The target, a bacterial nucleotidyltransferase substrate binding protein (TIGR01987 family): MENLDVRWKQRFDNFKKAFAQLDKAVLQGDFNELERQGLIKSFEYTYELAWNTMRDFLIQKWNVDLMGSKDTIRLAFNLSLIDDGEVWMEMVKSRNLTSHTYNMETASFVENDIERKYHLAFKKLIARFDSEE

The starting design, a 67-residue minibinder: MSRRERALRLLQFLSDLLVIYTADFALEGDEVNRPVKDAGGGMTVKQIFESDPQSNIDLMKEVMKEL

In silico complex, binder last:
């Protein structure tokens, strides 16, 4: 049993806090334009915290060198930490879209994917990490 | 809920997110200068963490116009 202060567990706590905000937003629905941007911002932060939690976990557990989100997600899938690698790769694309191209059409597509696919993917990962504590 | 009330709720939401994200940045320690090859066009962790809070603040400014 680990009784040391472990960075992945601290980051996991923050990931869960960000997801709780995202979860509240998804459950509310019916967004105006500014609220949609807020939902997308919550996705960006939740995604960043999620993949960095994966990275810290994998580094600690497997002593690997991971340089970005794609190699982290690929390894997580190969080790069955996640089973929805394609959805996570879609998140990489959506995260890049929100950084560079922000218009109503793009925001609407990303919002739909958050509600239908990404929210569930985050929830599943949280359940998986909860079993590791 | 009024337009103003929704804007206030959204401001609180964005503020809470910003607090969470910036607190997590402190966990990077010495790794803040490592590159993140496939996120943000090869930016370092530090550059990403400096960029994301600003976009949050900019959105909050837009929301404040609704008050």
């Amino acid at each position: 049993m680990e009784n040391l202060d472990v960075r992945w567990k601290q980051r996991f706590d923050n990931f869960k806090k960000a997801f709780a905000q995202l979860d509240k937003a998804v459950l509310q629905g019916d967004f105006n334009e500014l609220e949609r941007q807020g939902l997308i911002k919550s996705f960006e932060y939740t995604y960043e915290l999620a993949w960095n939690t994966m990275r810290d976990f994998l580094i600690q557990k497997w002593n690997v060198d991971l340089m970005g989100s794609k190699d982290t997600i690929r390894l997580a899938f190969n080790l069955s930490l996640i089973d929805d690698g394609e959805v996570w790769m879609e998140m990489v694309k959506s995260r890049n879209l929100t950084s560079h191209t922000y218009n109503m059409e793009t925001a609407s597509f990303v919002e739909n994917d958050i509600e239908r696919k990404y929210h569930l993917a985050f929830k599943k990962l949280i359940a998986r990490f909860d079993s590791e504590e | 809920m009024s337009r103003r009330e929704r804007a206030l709720r959204l401001l609180q939401f964005l503020s809470d997110l910003l607090v969470i994200y910036t607190a997590d940045f402190a966990l990077e320690g010495d790794e803040v200068n490592r590159p993140v090859k496939d996120a943000g066009g090869g930016m370092t962790v530090k550059q990403i963490f400096e960029s994301d809070p600003q976009s949050n603040i900019d959105l909050m400014k837009e929301v404040m116009k609704e008050l």

The site was mostly helical. The binder's first helix laid hydrophobic side chains against target Leu34, Gly38, Ser42 and Tyr45, with salt bridges to target Glu35 at one end and target Arg7 and Arg11 at the other. The binder's loop met a target loop around Met67, and its second helix ran past target Arg95, Tyr45 and Lys41.

All structures and binding outcomes here were computed, and none was measured. Each round was built on and compared with the reference, the best design up to that point. Residues belong to the binder unless marked as the target's.

## Round 1: position 51

Scoring Ser51 to Arg suggested better binding to the target. The serine, in the second helix, had no lasting contact, and the arginine sat near target Arg95. Neighboring positive charges would normally repel, so the contacts did not explain the gain. Arg51 was carried forward in the new reference.

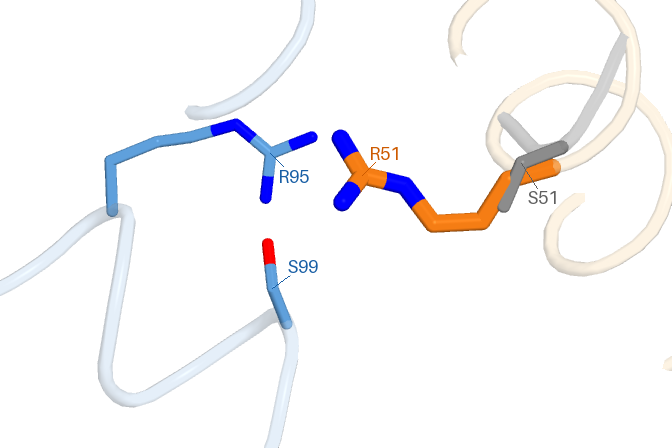
Ser51 to Arg, with the old side chain in gray, the new one in orange, and target Arg95 and Ser99 in blue. Here and below, any dashes link polar atoms that lie close in one sampled model; the text counts only contacts that most of the models share.

## Round 2: positions 17, 21 and 59

With Leu17 to Phe, Tyr21 to His and Leu59 to Lys, predicted binding suffered badly. In the first helix, Leu17 had nestled among target Gln21, Lys41, Ser42 and Tyr45, and Tyr21 had leaned on that same tyrosine. Leu59, in the second helix, had met target Gln37. The variant could not be placed reliably. Crowding by Phe17 was one possible cause, but the changes were not separated. The reference stood.

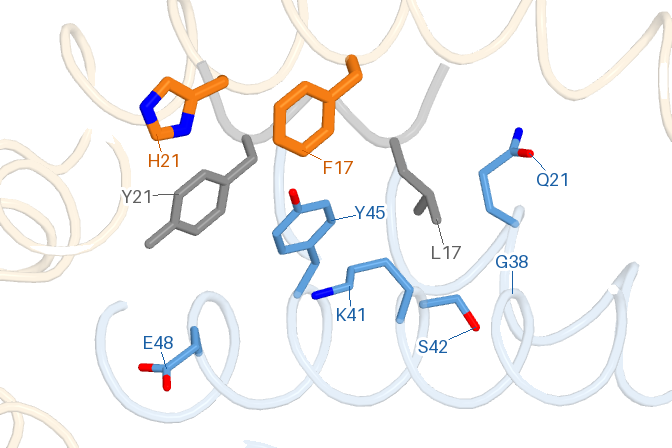
Leu17 to Phe and Tyr21 to His, laid onto the reference pose near target Gln21, Lys41, Ser42 and Tyr45.

## Round 3: positions 13, 18 and 21

This round modeled Phe13 to Val, Leu18 to Ile and Tyr21 to Phe, all in the first helix, and they appeared to impair binding severely. Phe13 had covered target Gln21, Ala25, Gly38 and Ser42, whereas valine only grazed the glutamine and serine. Ile18 and Phe21 both lay against target Tyr45, but the binder shifted, losing the Arg9 salt bridge to target Glu35 and the Asn56 hydrogen bond to target Tyr45. The target's small alanine and glycine probably left a hollow that valine could not fill. Nothing was kept.

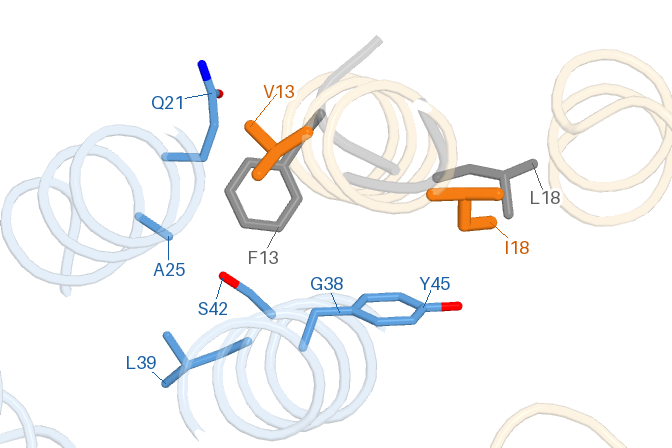
Phe13 to Val and Leu18 to Ile, with target Gln21, Ala25, Gly38, Ser42 and Tyr45.

## Round 4: position 16

When Asp16 to Tyr was modeled, the complex was greatly destabilized. The aspartate, in the first helix, had only brushed target Gln21, yet the variant had no dependable pose. A bulky ring may not have fitted at this edge, though so light a contact did not account for the size of the loss. Asp16 stayed.

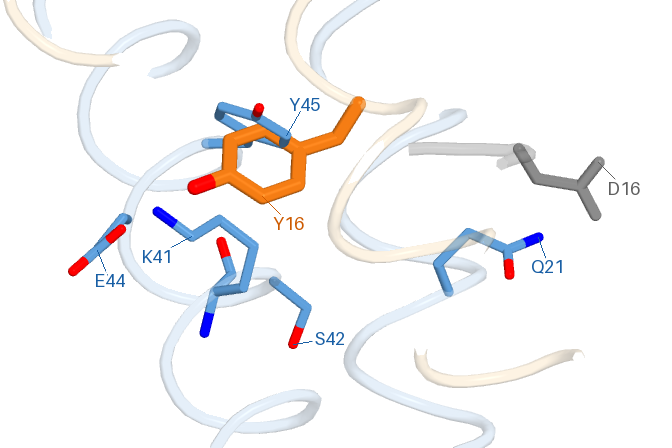
Asp16 to Tyr, laid onto the reference pose with target Gln21, Lys41 and Tyr45.

## Round 5: position 52

Scoring Asp52 to Leu suggested far poorer binding. From the second helix, Asp52 had formed a salt bridge with target Arg95 and a backbone hydrogen bond to target Tyr45, despite lying near target Glu48. No convincing complex emerged with leucine, which probably put a nonpolar group among charges it could not pair with. The change was dropped.

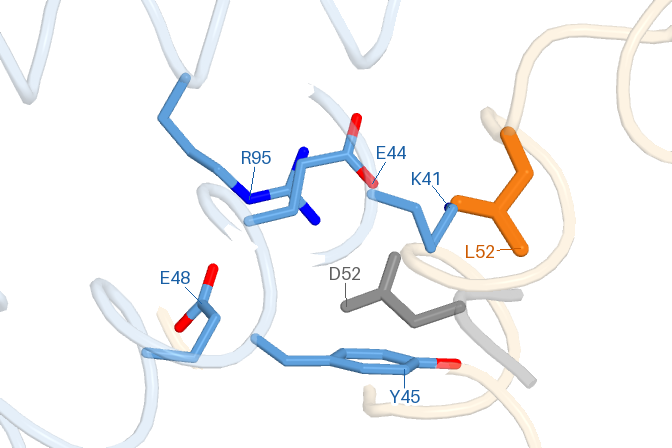
Asp52 to Leu, overlaid on the reference pose beside target Tyr45, Glu48 and Arg95.

## Round 6: positions 17, 23 and 34

For Leu17 to Trp, Ala23 to Gln and Arg34 to Asp, computed binding fell sharply. Ala23 had skimmed target Asn14, and Arg34, in the loop, had rested against target Arg55. An acid there might have been expected to relieve repulsion, but the variant's placement was too uncertain to tell. Tryptophan was plausibly too large for the space around Leu17. The reference was unchanged.

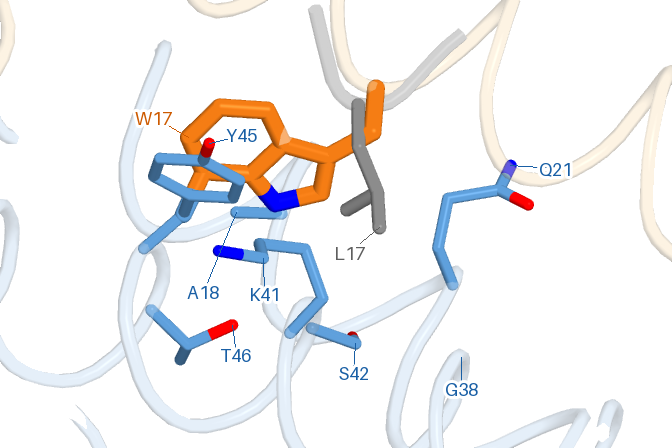
Leu17 to Trp among target Gln21, Lys41, Ser42 and Tyr45.

## Round 7: positions 28, 52 and 65

The changes modeled here were Glu28 to Thr, Asp52 to Ala and Lys65 to Arg, and they appeared to weaken binding greatly. They removed the acids that had paired with target Arg11 and Arg95, respectively, while Lys65 had made no regular contact. No trustworthy pose remained. Losing Asp52 was a likely contributor, given round 5, and the set was discarded.

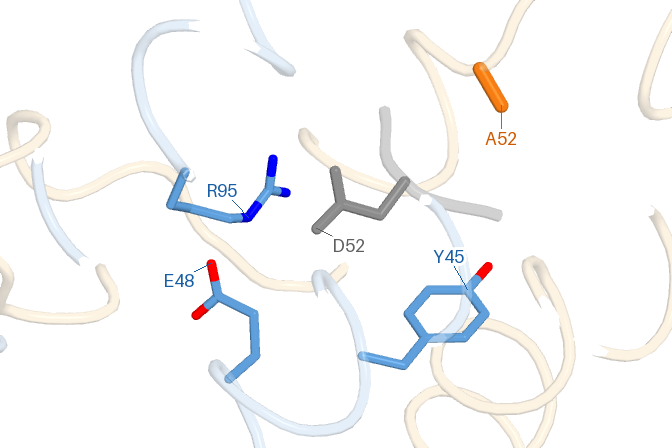
Asp52 to Ala, laid onto the reference pose near target Tyr45, Glu48 and Arg95.

## Round 8: position 17

When Leu17 to His was modeled alone, the complex was strongly destabilized. The leucine had been surrounded by target Gln21, Lys41, Ser42 and Tyr45, and with histidine the binder found no clear seat. This central spot seemed to suit an aliphatic side chain much better than a flat, polar ring. Leu17 was retained.

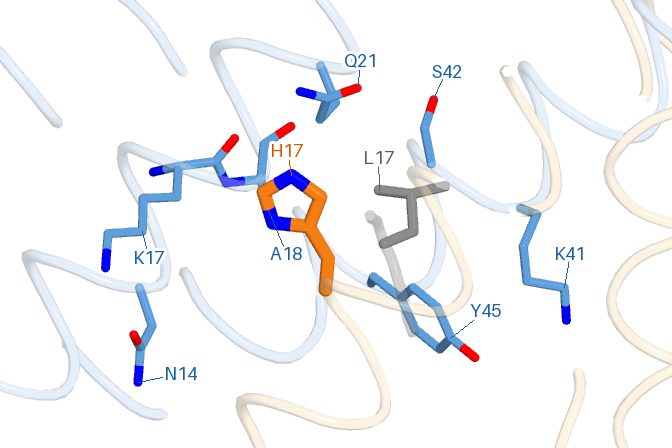
Leu17 to His, overlaid on the reference pose among target Gln21, Lys41, Ser42 and Tyr45.

## Round 9: positions 28, 36 and 44

Scoring Glu28 to Asp, Val36 to Ala and Thr44 to Ser suggested roughly unchanged binding. The shorter acid kept the salt bridge to target Arg11. In the loop, Ala36 gave up the valine's packing against target Trp51, Lys37 lost its hold on target Met67, and position 44 stayed out of steady contact. A new salt bridge from Glu31 to target Arg55 may have offset the losses. The reference was not replaced.

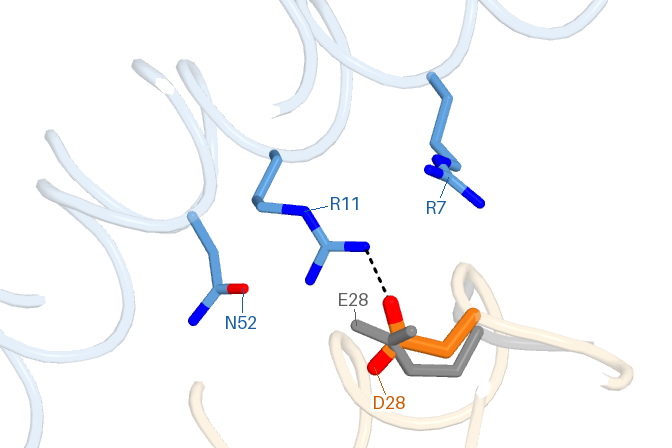
Glu28 to Asp, with target Arg7, Arg11 and Asn52.

## Round 10: positions 10, 31 and 34

With Leu10 to Ala, Glu31 to Gln and Arg34 to Glu, predicted binding suffered heavily. Leu10, in the first helix, had packed against target Leu34 and Glu35, and Glu31 had paired with target Arg7. None of the new residues held a contact, and Glu34 did not pair with target Arg55 despite its opposite charge. Lost packing and lost charge pairing could both have mattered. All were dropped.

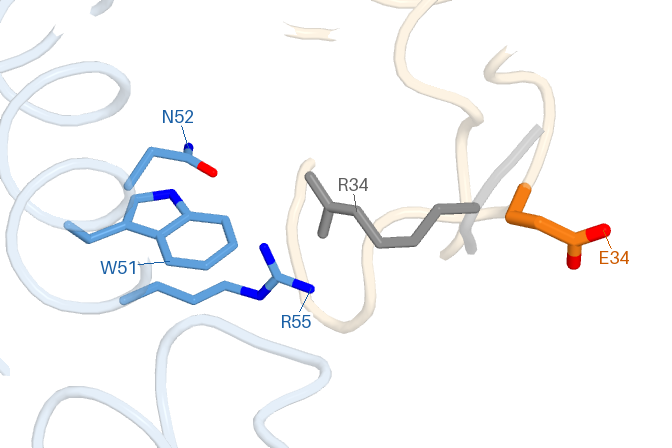
Arg34 to Glu, with target Trp51, Asn52 and Arg55.

## Round 11: positions 27, 52 and 66

This round modeled Leu27 to Phe, Asp52 to Lys and Glu66 to Val, which appeared to impair binding. Leu27, late in the first helix, had touched target Arg7, Gln10 and Arg11, but phenylalanine kept only the glutamine. Val66 made less contact with target Leu34 than the glutamate had. Lys52 faced a like charge in target Arg95 but bridged to target Glu44, perhaps one reason this variant fared less badly than those with Leu52 or Ala52. The reference stood.

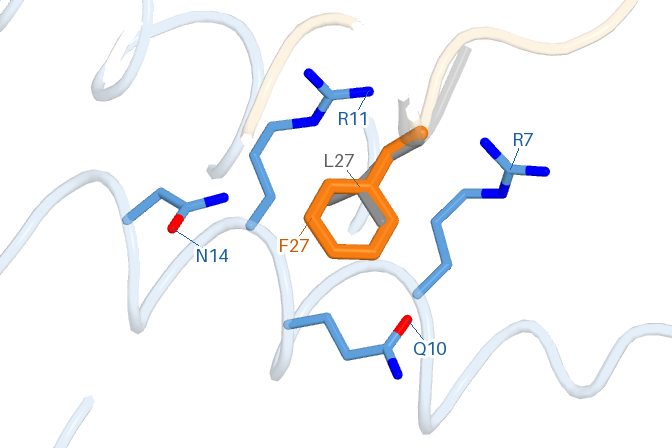
Leu27 to Phe beside target Arg7, Gln10 and Arg11.

## Round 12: positions 23, 35 and 45

When Ala23 to Lys, Pro35 to Lys and Val45 to Pro were modeled, the complex was severely destabilized. Ala23 and Pro35 had only grazed target Asn14 and Met67, respectively, and Val45 had no stable contact, so the old interface said little about why no reliable pose was found. Proline may have disturbed the start of the binder's second helix. None was kept.

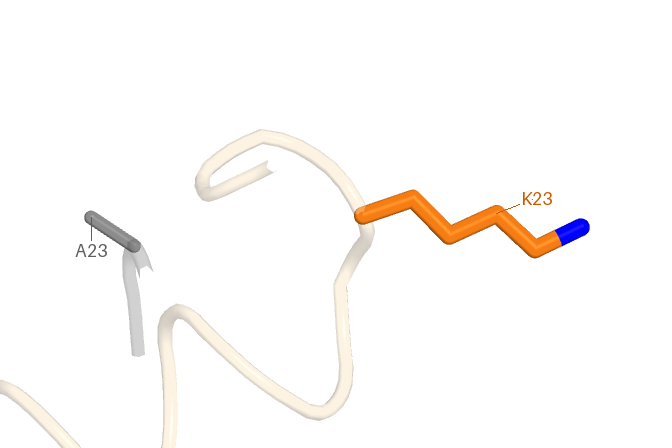
Ala23 to Lys, laid onto the reference pose, with no target residue near enough to draw.

## Round 13: positions 20, 24 and 34

Scoring Ile20 to Val, Asp24 to Leu and Arg34 to Glu suggested much poorer binding. In the first helix, Ile20 had lain against target Asn14, Lys17 and Ala18, while Asp24 had made a salt bridge to target Arg11 and a hydrogen bond to target Asn14. A leucine side chain could supply neither bond, and valine offered less surface. With the pose uncertain and Arg34 also removed from beside target Arg55, no single cause could be assigned. The variant was set aside.

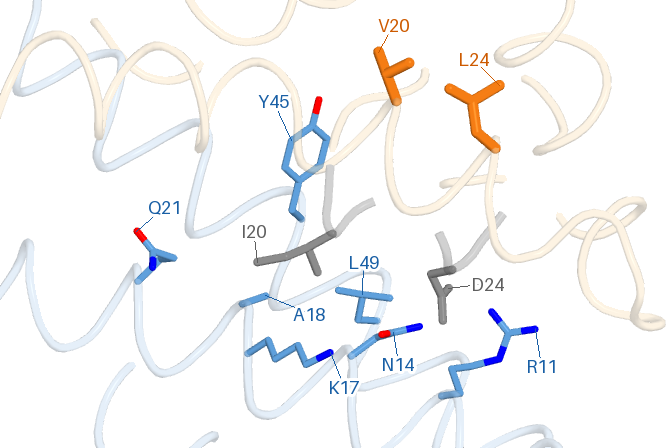
Asp24 to Leu and Ile20 to Val, overlaid on the reference pose near target Arg11, Asn14, Lys17 and Ala18.

## Round 14: positions 17, 21 and 38

For Leu17 to Arg, Tyr21 to Arg and Asp38 to Asn, expected binding dropped steeply. Asp38, in the loop, had hydrogen bonded to target Ser69 and the backbone of target Lys70. The variant gave no credible pose. Neutral asparagine may have held these groups less well, and the arginines probably brought unpaired charge into the packing around target Tyr45. The reference remained.

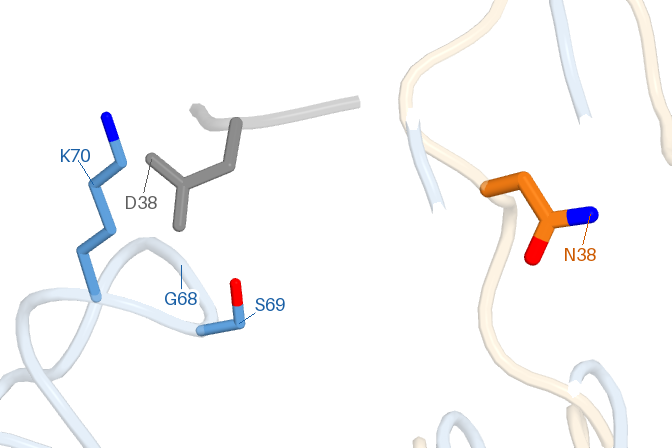
Asp38 to Asn, laid onto the reference pose beside target Gly68, Ser69 and Lys70.

## Round 15: positions 10, 16 and 51

Modeled here were Leu10 to Asp, Asp16 to Ala and Arg51 to Lys, and they appeared to harm binding greatly. The binder could not be positioned with any certainty. Lys51 conserved the charge near target Arg95, and Asp16 had only skimmed target Gln21. Asp10 was a plausible cause, though not an isolated one, since it replaced packing against target Leu34 with an acid beside target Glu35. Nothing was carried forward.

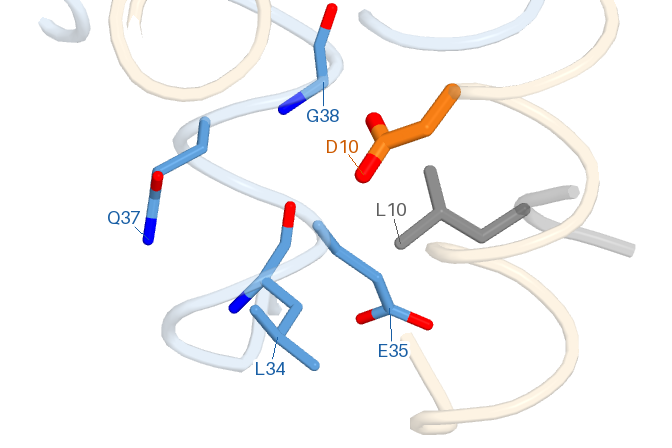
Leu10 to Asp, overlaid on the reference pose near target Leu34 and Glu35.

## Round 16: positions 28, 52 and 62

When Glu28 to Trp, Asp52 to Glu and Glu62 to Ala were modeled, the complex was stabilized. Trp28 traded a salt bridge with target Arg11 for packing against that arginine and target Asn52. The longer Glu52 kept the bridge to target Arg95 and added one to target Lys41, while position 62 still only brushed target Leu34. Glu31 also paired with target Arg55. Either the broad ring or the new charge pairs could have helped, and all three changes entered the reference.

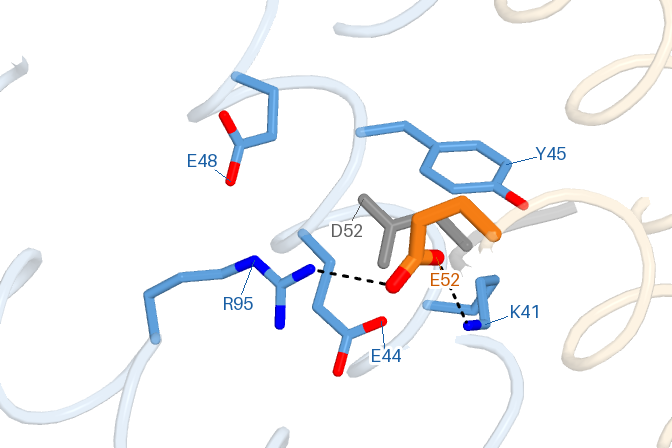
Asp52 to Glu among target Lys41, Glu44, Tyr45 and Arg95.

## Round 17: positions 20, 21 and 52

Scoring Ile20 to Leu, Tyr21 to Pro and Glu52 to Gln suggested far weaker binding. The binder shifted, and all three positions lost their contacts, including Ile20 with target Ala18, Tyr21 with target Tyr45, and Glu52 with target Lys41 and Arg95. Asp24 also came away from target Arg11 and Asn14. Proline, lacking a backbone amide hydrogen, may have distorted the first helix. The reference held.

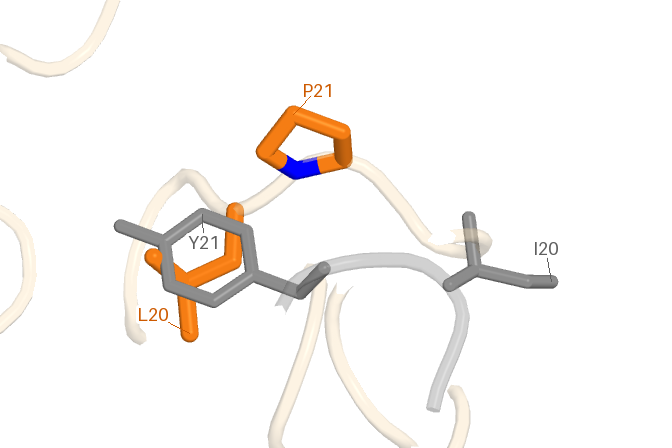
Ile20 to Leu and Tyr21 to Pro, with the old binder laid onto the new pose and no target residue close enough to draw.

## Round 18: positions 24, 34 and 55

With Asp24 to Pro, Arg34 to Met and Ser55 to Tyr, predicted binding suffered greatly. Pro24 touched target Asn14 but lacked the aspartate's hydrogen bond to it and its salt bridge to target Arg11. Tyr55, in the second helix, lost the serine's hydrogen bond to target Lys41, while Met34 still lay against target Arg55. New salt bridges from Asp30 and Glu31 to target Arg7 and Arg11, respectively, apparently did not compensate. The changes were dropped.

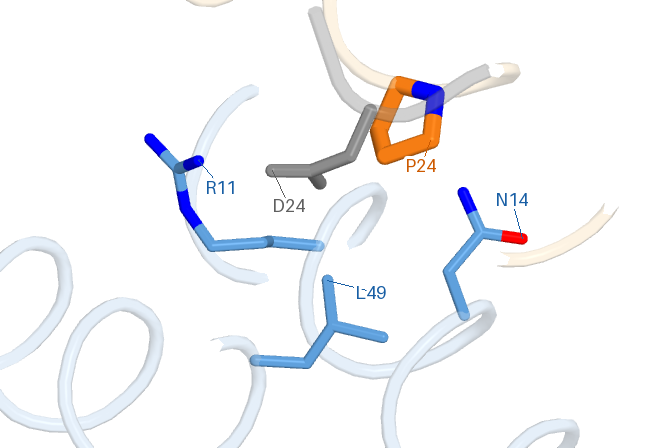
Asp24 to Pro, with target Arg11, Asn14 and Leu49.

## Round 19: positions 16, 52 and 53

This round modeled Asp16 to Glu, Glu52 to Asp and Pro53 to Val, and they appeared to enhance binding. Glu16 hydrogen bonded to target Gln21, which the shorter aspartate had scarcely reached. Asp52 kept the salt bridge to target Arg95 and exchanged the one to target Lys41 for backbone hydrogen bonds to target Lys41 and Tyr45. Val53, like the proline, only grazed target Tyr45. The added reach at position 16 may have helped, but it was not tested alone. All three changes were kept.

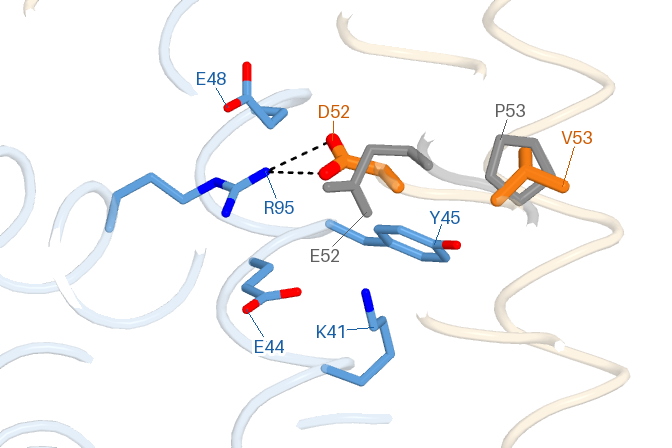
Glu52 to Asp and Pro53 to Val, with target Lys41, Tyr45 and Arg95.

## The best design and what the predictions favored

The round 19 variant ranked best overall: MSRRERALRLLQFLSELLVIYTADFALWGDEVNRPVKDAGGGMTVKQIFERDVQSNIDLMKAVMKEL

It differed from the start by Asp16 to Glu, Glu28 to Trp, Ser51 to Arg, Pro53 to Val and Glu62 to Ala. Its predicted binding was far better, and its interface was modeled with confidence.

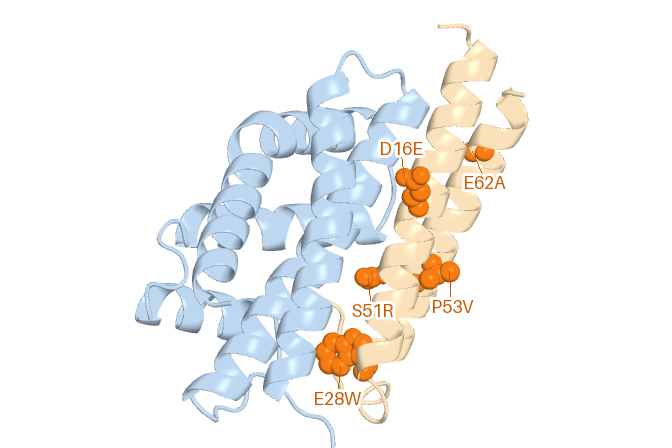
The final complex, with the target in pale blue, the binder in pale orange and the side chains that differ from the start as orange spheres.

The predictions favored a hydrophobic stripe along the first helix: Leu10 against target Leu34, a large ring at position 13 over target Ala25 and Gly38, Leu17 and Tyr21 against target Tyr45, and Ile20 against target Ala18. The evidence was firmest for Leu17, the only one of these changed alone.

Around that stripe, they favored matched polar partners: Arg6 and Arg9 for target Glu35, Glu16 for target Gln21, Asp24 for target Arg11, Glu31 for target Arg7, Asp38 for target Ser69, and either acid at position 52 for target Arg95. Most of these assignments rested on contacts or grouped changes. Position 28 accepted an acid or tryptophan, and arginine was preferred to serine at 51 for reasons the contacts left open.

The predictions went against aromatic or charged replacements for Leu17, tyrosine at 16 and uncharged residues at 52. They also disfavored variants that shrank Leu10 or Phe13, removed Asp24, or put proline into a helix.